A nanobody against a mycobacterial phosphatidylethanolamine-binding family protein

An arginine on one of the target's strands is the most distinctive residue of this site, offering both a positive charge and a long, greasy stem. Nearby lie a glutamate, several alanines, the end of a helix and a proline-containing loop. The target is a phosphatidylethanolamine-binding family protein from Mycobacterium, possibly just one domain of it, and the binder is a 117-residue nanobody. All structures and binding changes here are computed, and none is confirmed by measurement.

Target sequence: MPPPLRWENVPPGTESLALVVDDPDAPAGLYVHWVVTGIPPSTTGIGDGPLPQGASVSLNSAGKAEYFGPCPPAGTGVHHYRFQLYALNQPLTLASSTPAREATETIAKAATAEARIVGLFGG

Starting nanobody, numbered sequentially along the chain: QVQLQESGGGLVQPGGSLRLSCAASGFTFSDHGMRWYRQAPGEEREFVAFISLEGIYTNYADSVKGRFTISRDNGKNTLYLQMNSLKPEDTAVYFCVANNFVRGESWGQGTQVTVSS

In silico complex, binder last:
Amino acid sequence: MPPPLRWENVPPGTESLALVVDDPDAPAGLYVHWVVTGIPPSTTGIGDGPLPQGASVSLNSAGKAEYFGPCPPAGTGVHHYRFQLYALNQPLTLASSTPAREATETIAKAATAEARIVGLFGG
Amino acid sequence: QVQLQESGGGLVQPGGSLRLSCAASGFTFSDHGMRWYRQAPGEEREFVAFISLEGIYTNYADSVKGRFTISRDNGKNTLYLQMNSLKPEDTAVYFCVANNFVRGESWGQGTQVTVSS
């Protein structure tokens, strides 16, 4: 279950938001835990209930259209879980079958604002 | 505290070039996509360019595409805007912007670019 996320100050002209949660410290390299698109620009938070109407979850690195929570393997040290919010000046809603790499690249190419928060797990 | 300091503005003839810089401090620069905006007298602020936090992806307003190039150096905490083929309609105060969806947008003081013969 994802942690509650809150935000504000969505730039004027934003048509949709996207959220990518990943872990660059995973043993096999970058691991995508959650990809959400189609978040309405009026949204100020996510995580404690159903996703906003219109939002879609694409595949994580495990090939599932869901949130895969932090569970770093024992003895692998501290993992940096990155919560990355994107603002897009166009609607973007990706299919639930969209692979993690394709989804994150599509979001990044379309973004006009981006910020990251880091959570620490393990260690 | 967040600080954004633009420099490199000035007076230039049409067809000329300028390179703007924005020195950033007081936050983790590499955790933020960065933007340039501009504001001409009597106009609202206008989006110019965006660069992703790692510098790989960029987006431009149609009015500057092909003429302006945004770049960043995360080792120096600096954002750049290379402006080529300048036109009188590019005359504006140019602002460097960092968005923090929790704390809000941080804006520099701006640097004046004037394009006139």

In the starting model, the nanobody's Asp31 and Gly33 make backbone hydrogen bonds to the target strand carrying Glu114 and Arg116. CDR2 reaches along that strand to the helix at Lys109, while Phe101 of CDR3 sits between the strand and the loop around Pro11. Each mutant is compared with the parent sequence, meaning the best design up to that point.

With F101L, the binder is predicted to grip the target far worse. The parent's Phe101 lies against the target's Val10, Pro11, Leu85, Glu114 and Ala115, and its backbone bonds to that of Glu8. The mutant cannot be placed with confidence. Leucine is hydrophobic too, but probably too small to span this largely nonpolar pocket.

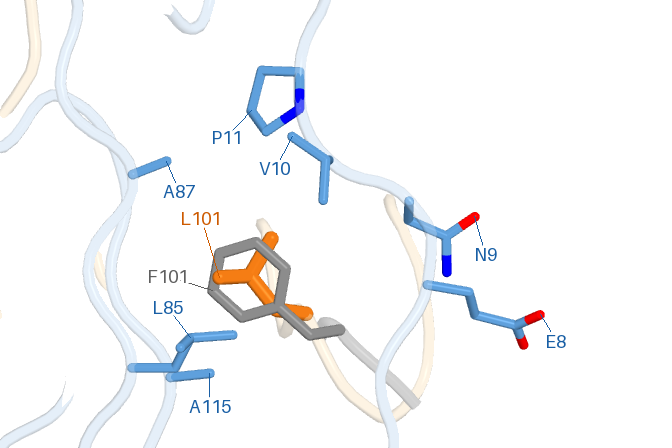
F101L, with the old side chain gray, the new one orange and target residues, including Val10, Pro11 and Leu85, blue. These views use one predicted model apiece and draw its polar contacts as dashes; the text follows the consensus of the predictions, so the two can differ.

The N59T mutation compromises predicted affinity. Asn59, in CDR2, hydrogen-bonds to the target backbone at Lys109 and Ala111, where the helix ends. Threonine keeps the Ala111 bond and leans on Thr112, but loses Lys109. Its shorter side chain seems unable to bridge the two positions.

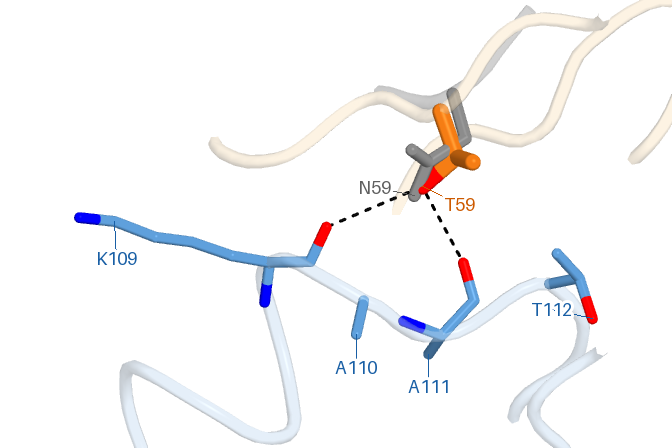
N59T beside target residues Lys109 to Thr112.

For N100D, the predicted outcome is a gain of affinity. This CDR3 position only grazes the target's Asn9, and as aspartate it also brushes Ala115. The clearer changes are elsewhere: the binder's Arg35 and Asn99 gain hydrogen bonds to the backbones of target Thr112 and Glu114, respectively, and Phe101 picks up Ala113. I read this as an indirect effect, with the loop settling better against the strand. N100D joins the parent sequence.

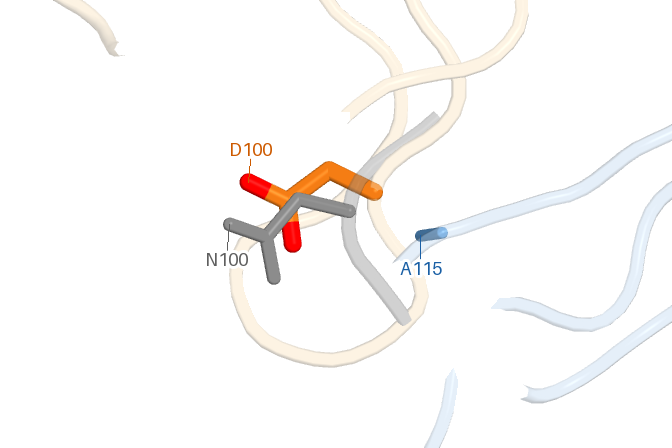
N100D near the target's Ala115.

If we introduce F101L into this new parent, we see much looser predicted binding. The phenyl ring here also reaches the target's Ala87 and Ala113, while the leucine mutant again has no reliable placement. The extra bonds nearby evidently do not make up for the ring.

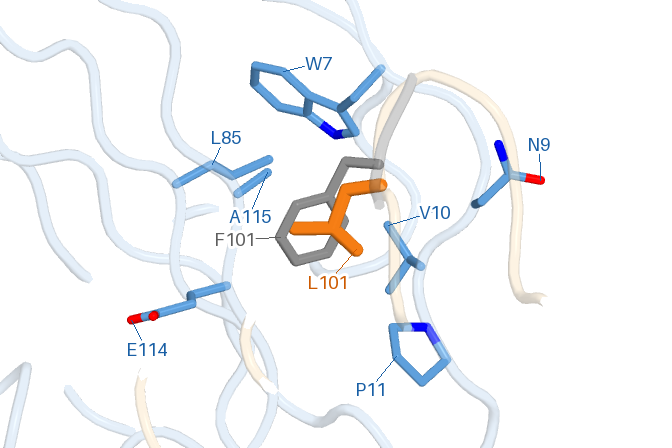
F101L among target residues including Trp7, Pro11, Leu85 and Ala115.

The L53E variant shows far poorer computed binding. Leu53, in CDR2, rests on the target's Glu114 and Arg116, with a backbone hydrogen bond to Glu114. Glutamate keeps that bond and forms salt bridges with target Arg82 and Arg116, but it also puts a negative charge beside Glu114. Despite added packing by the binder's Arg35 and Phe47, established contacts go: Asp31's backbone bond and Glu54's salt bridge to Arg116, and Asn59's bond to Lys109. Repulsion and the loss of leucine's nonpolar cover probably outweigh the new ion pairs.

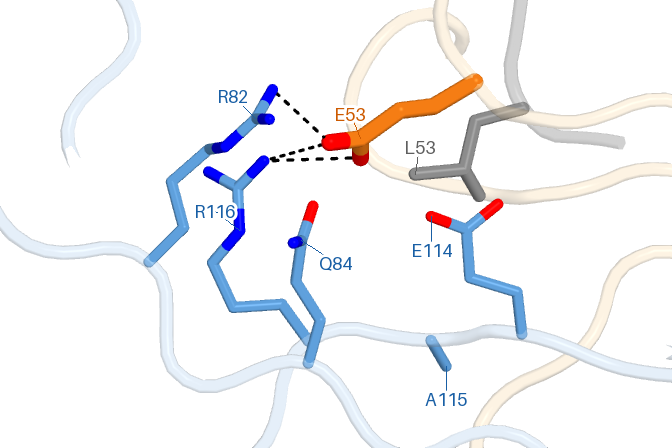
L53E with the target's Arg82, Glu114 and Arg116.

According to the prediction, H32K+E105D makes the binder better at holding the target. In CDR1, His32 skims the target's Glu114 and Ala115, and lysine skims only Glu114. In CDR3, Glu105 lightly touches target Pro11, and aspartate makes no lasting contact. A lysine near Glu114 could be electrostatically helpful, but no salt bridge appears, so the contacts do not explain the gain. Neither mutation can be credited alone, and both are carried forward.

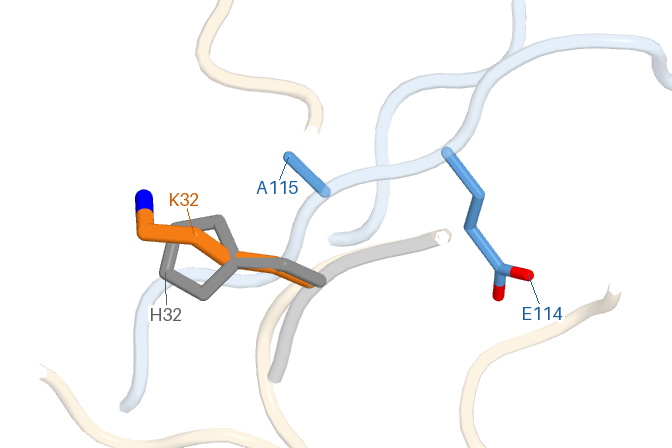
H32K near the target's Glu114 and Ala115.

With E54A, the modelled grip on the target is weaker. Glu54, in CDR2, forms a salt bridge with the target's Arg116, whereas alanine has neither the charge nor the reach and drops out of the interface. The binder's Phe47 gains a contact with Thr112, apparently too little compensation. An acid seems useful here, just one position from where it was predicted to hurt.

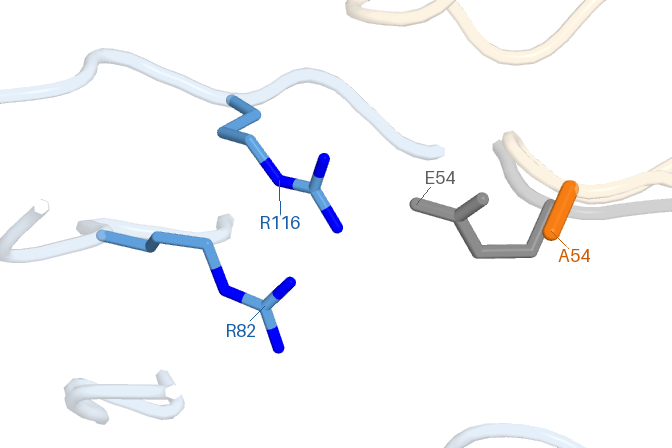
E54A with the target's Arg82 and Arg116.

The S30Y+N59G pair severely compromises predicted affinity. Ser30, in CDR1, only just reaches the target's Arg116, while Asn59 ties down the backbone at Lys109 and Ala111. No trustworthy complex emerges for the mutant. Glycine cannot supply asparagine's side-chain bonds, which fits the threonine result, but the bulky tyrosine may share the blame.

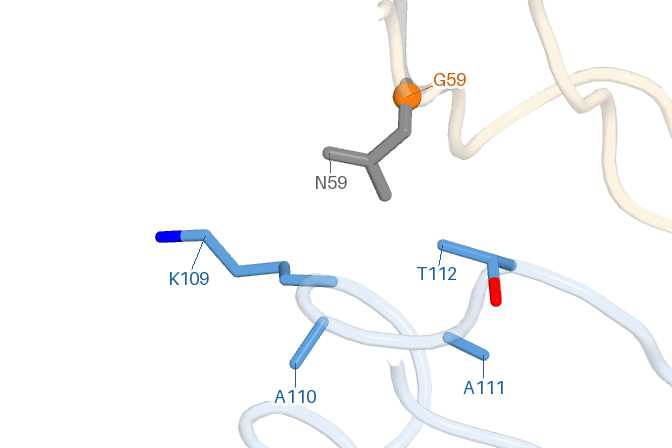
N59G beside the target's Lys109, Ala110, Ala111 and Thr112.

For F101G, the prediction is a large loss of affinity. In the current parent, Phe101 is enclosed by the target's Trp7, Val10, Pro11, Leu85, Ala87 and Ala113 to Ala115, with backbone bonds to Glu8 and Asn9. The glycine mutant finds no dependable binding position. Removing the side chain would empty the pocket, and may also loosen the backbone that makes those bonds.

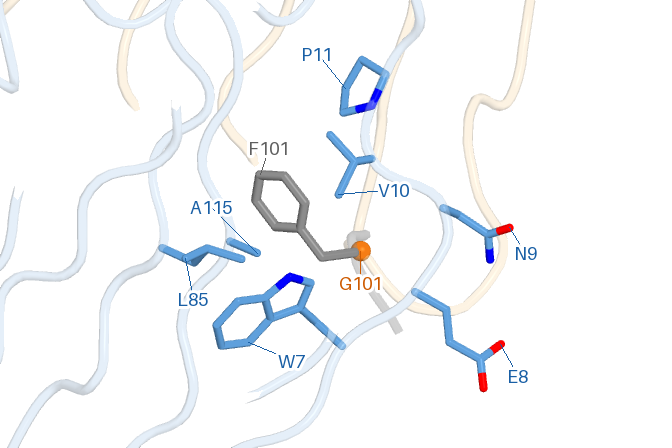
F101G among target residues including Trp7, Glu8, Asn9 and Leu85.

If we introduce G33S+L53Y, the modelled binding becomes much looser. Gly33 pairs backbone to backbone with the target's Glu114, and Leu53 lies across Glu114 and Arg116. The mutant's docking is too uncertain to read contacts from. Both mutations add bulk around the same glutamate, so crowding is plausible, though their effects cannot be separated.

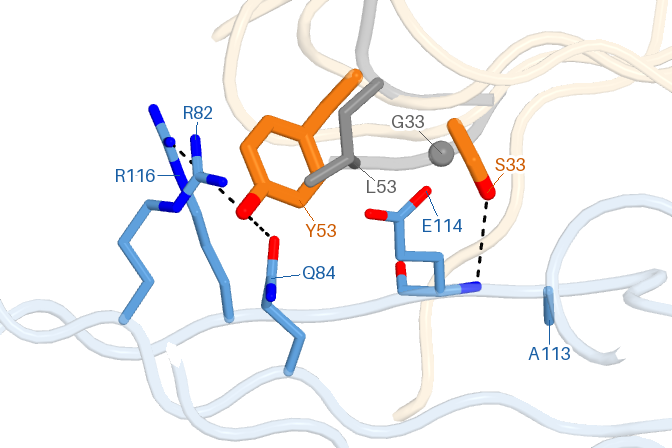
L53Y and G33S near the target's Arg82, Glu114 and Arg116.

The F50W variant shows much poorer predicted binding. Phe50, in CDR2, covers the target from Ala111 to Glu114. Tryptophan covers the same residues, and the binder's Phe47 adds a contact with Thr112, so the contacts do not account for the loss. The larger ring may simply fit less comfortably against this stretch.

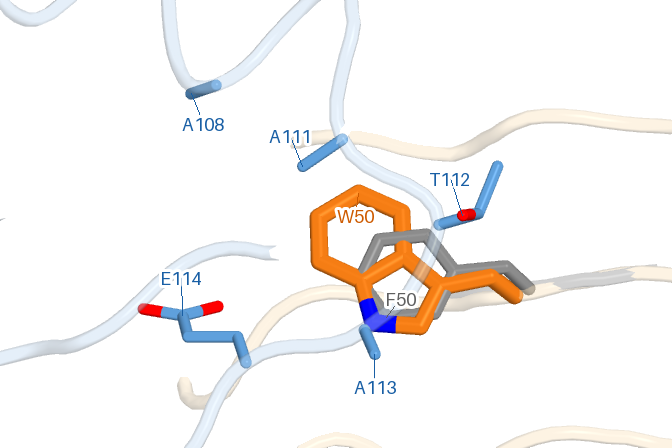
F50W against target residues Ala111 to Glu114.

By the prediction, N59S makes the binder far worse at holding the target. Like threonine, serine keeps the hydrogen bond to the target's Ala111 and loses the one to Lys109. It also lacks threonine's packing against Thr112, which may be why the penalty is larger, even though the binder's Arg35 gains a hydrogen bond to Thr112. Asparagine's length and amide group appear to matter.

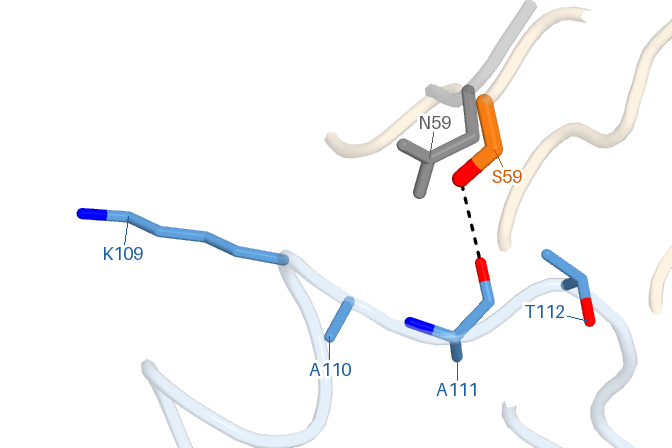
N59S next to the target's Lys109 and Ala111.

With F101I, the binder is expected to grip the target far less well. The ring that spans the pocket from target Trp7 and Pro11 to Leu85 and Ala115 gives way to a short, branched side chain, and the model no longer settles on a convincing complex. Together with leucine and glycine, this suggests that the pocket needs the size and flat shape of phenylalanine, beyond mere hydrophobicity.

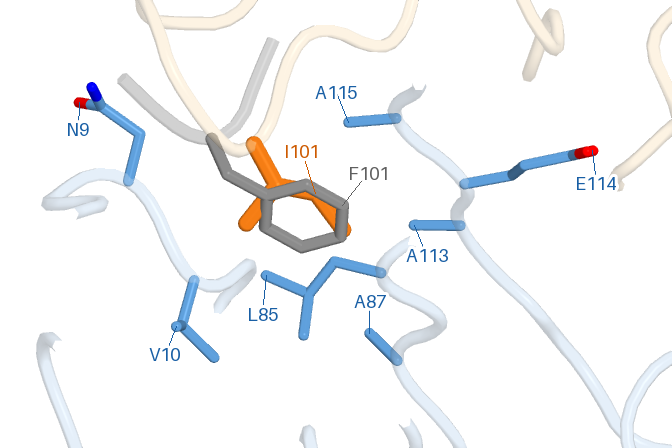
F101I among target residues including Val10, Leu85, Ala87 and Ala115.

The D31F mutation boosts predicted affinity. Asp31, in CDR1, meets the target's Arg116 through a backbone hydrogen bond, packing and a salt bridge. Phenylalanine gives up the salt bridge, keeps the rest and extends onto target Val118, while the binder's Phe101 gains a contact with Tyr86. Covering the arginine and the valine is probably worth more than this ion pair, particularly as the binder's Glu54 still pairs with Arg116. D31F enters the parent sequence.

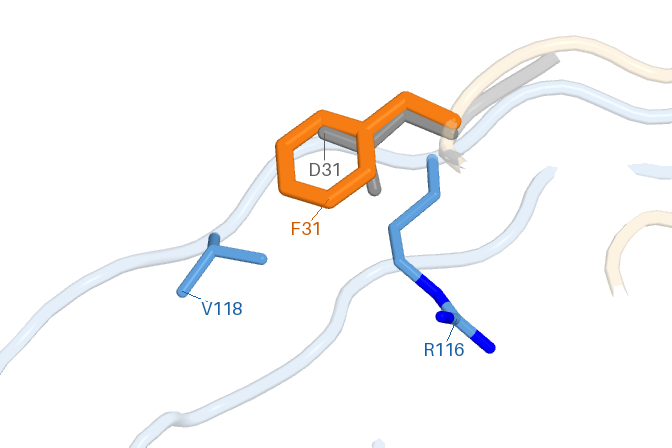
D31F with the target's Arg116 and Val118.

For F101L+G104D, the computed outcome is a steep loss of affinity. The parent's Phe101 fills its pocket, while Gly104, also in CDR3, has only a glancing contact with the target's Asn9. How the mutant would sit is left unresolved. F101L alone did the same in earlier parents, so it is the likely cause. The aspartate offers no rescue, and its own effect is unknown.

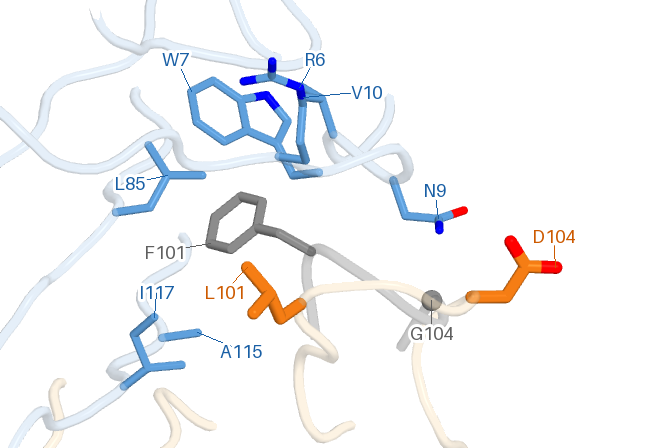
F101L+G104D laid onto the earlier design's pose, near the target's Trp7, Asn9, Val10 and Leu85.

If we introduce L53H+G104T, we see far looser binding in the prediction. Histidine keeps the backbone bond to the target's Glu114 and adds another hydrogen bond to it, but loses leucine's packing on Glu114 and Arg116. Thr104, like the glycine, only grazes target Asn9. The binder's Arg35 and Tyr37 gain contacts at Ala113 and Pro12, respectively, but Phe31 loses its hold on Arg116 and Val118. The resemblance to L53E suggests that Leu53 helps seat CDR1 on the strand, although G104T may contribute to the loss.

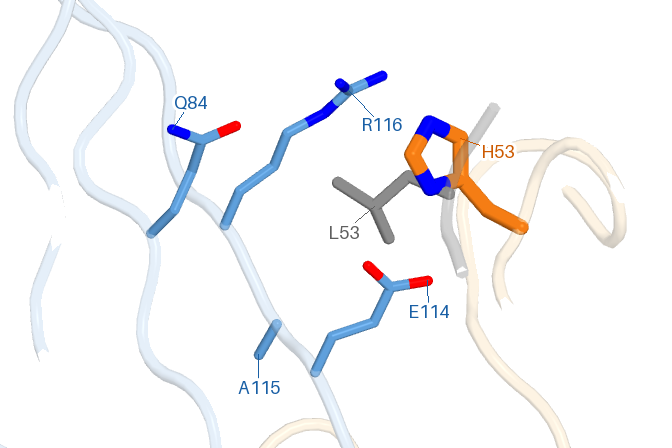
L53H with the target's Gln84, Glu114, Ala115 and Arg116.

The best design overall is D31F+H32K+N100D+E105D. It is predicted to bind far better than the starting nanobody, with moderate confidence in the modelled interface.

Final sequence: QVQLQESGGGLVQPGGSLRLSCAASGFTFSFKGMRWYRQAPGEEREFVAFISLEGIYTNYADSVKGRFTISRDNGKNTLYLQMNSLKPEDTAVYFCVANDFVRGDSWGQGTQVTVSS

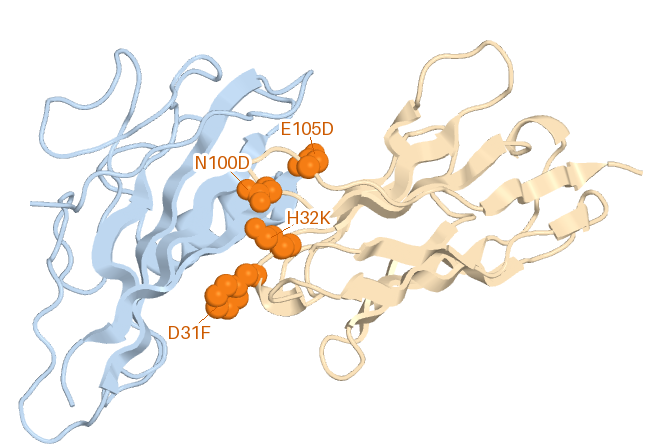
The whole final complex, with the target pale blue, the binder pale orange and side chains that differ from the start as orange spheres.

The predictions favor a binder that hydrogen-bonds along the target's backbone from Lys109 to Arg116 and anchors Phe101 in the pocket lined by Trp7, Pro11, Leu85 and Ala115. Around the target's Arg116, they favor a division of labor: an aromatic ring at binder position 31 that also reaches Val118, a nonpolar leucine at 53 and an acid at 54. Toward the helix, they favor asparagine at 59 to bridge the backbone of Lys109 and Ala111, and phenylalanine over tryptophan at 50. Gly33 is best left alone, though it was only changed alongside Leu53. At the margins, they favor Asp100 and the Lys32 and Asp105 pair, for less certain reasons. They argue against smaller side chains at 59 or 101, removing the acid at 54, and placing an acid at 53 beside the target's Glu114, even when it brings new salt bridges.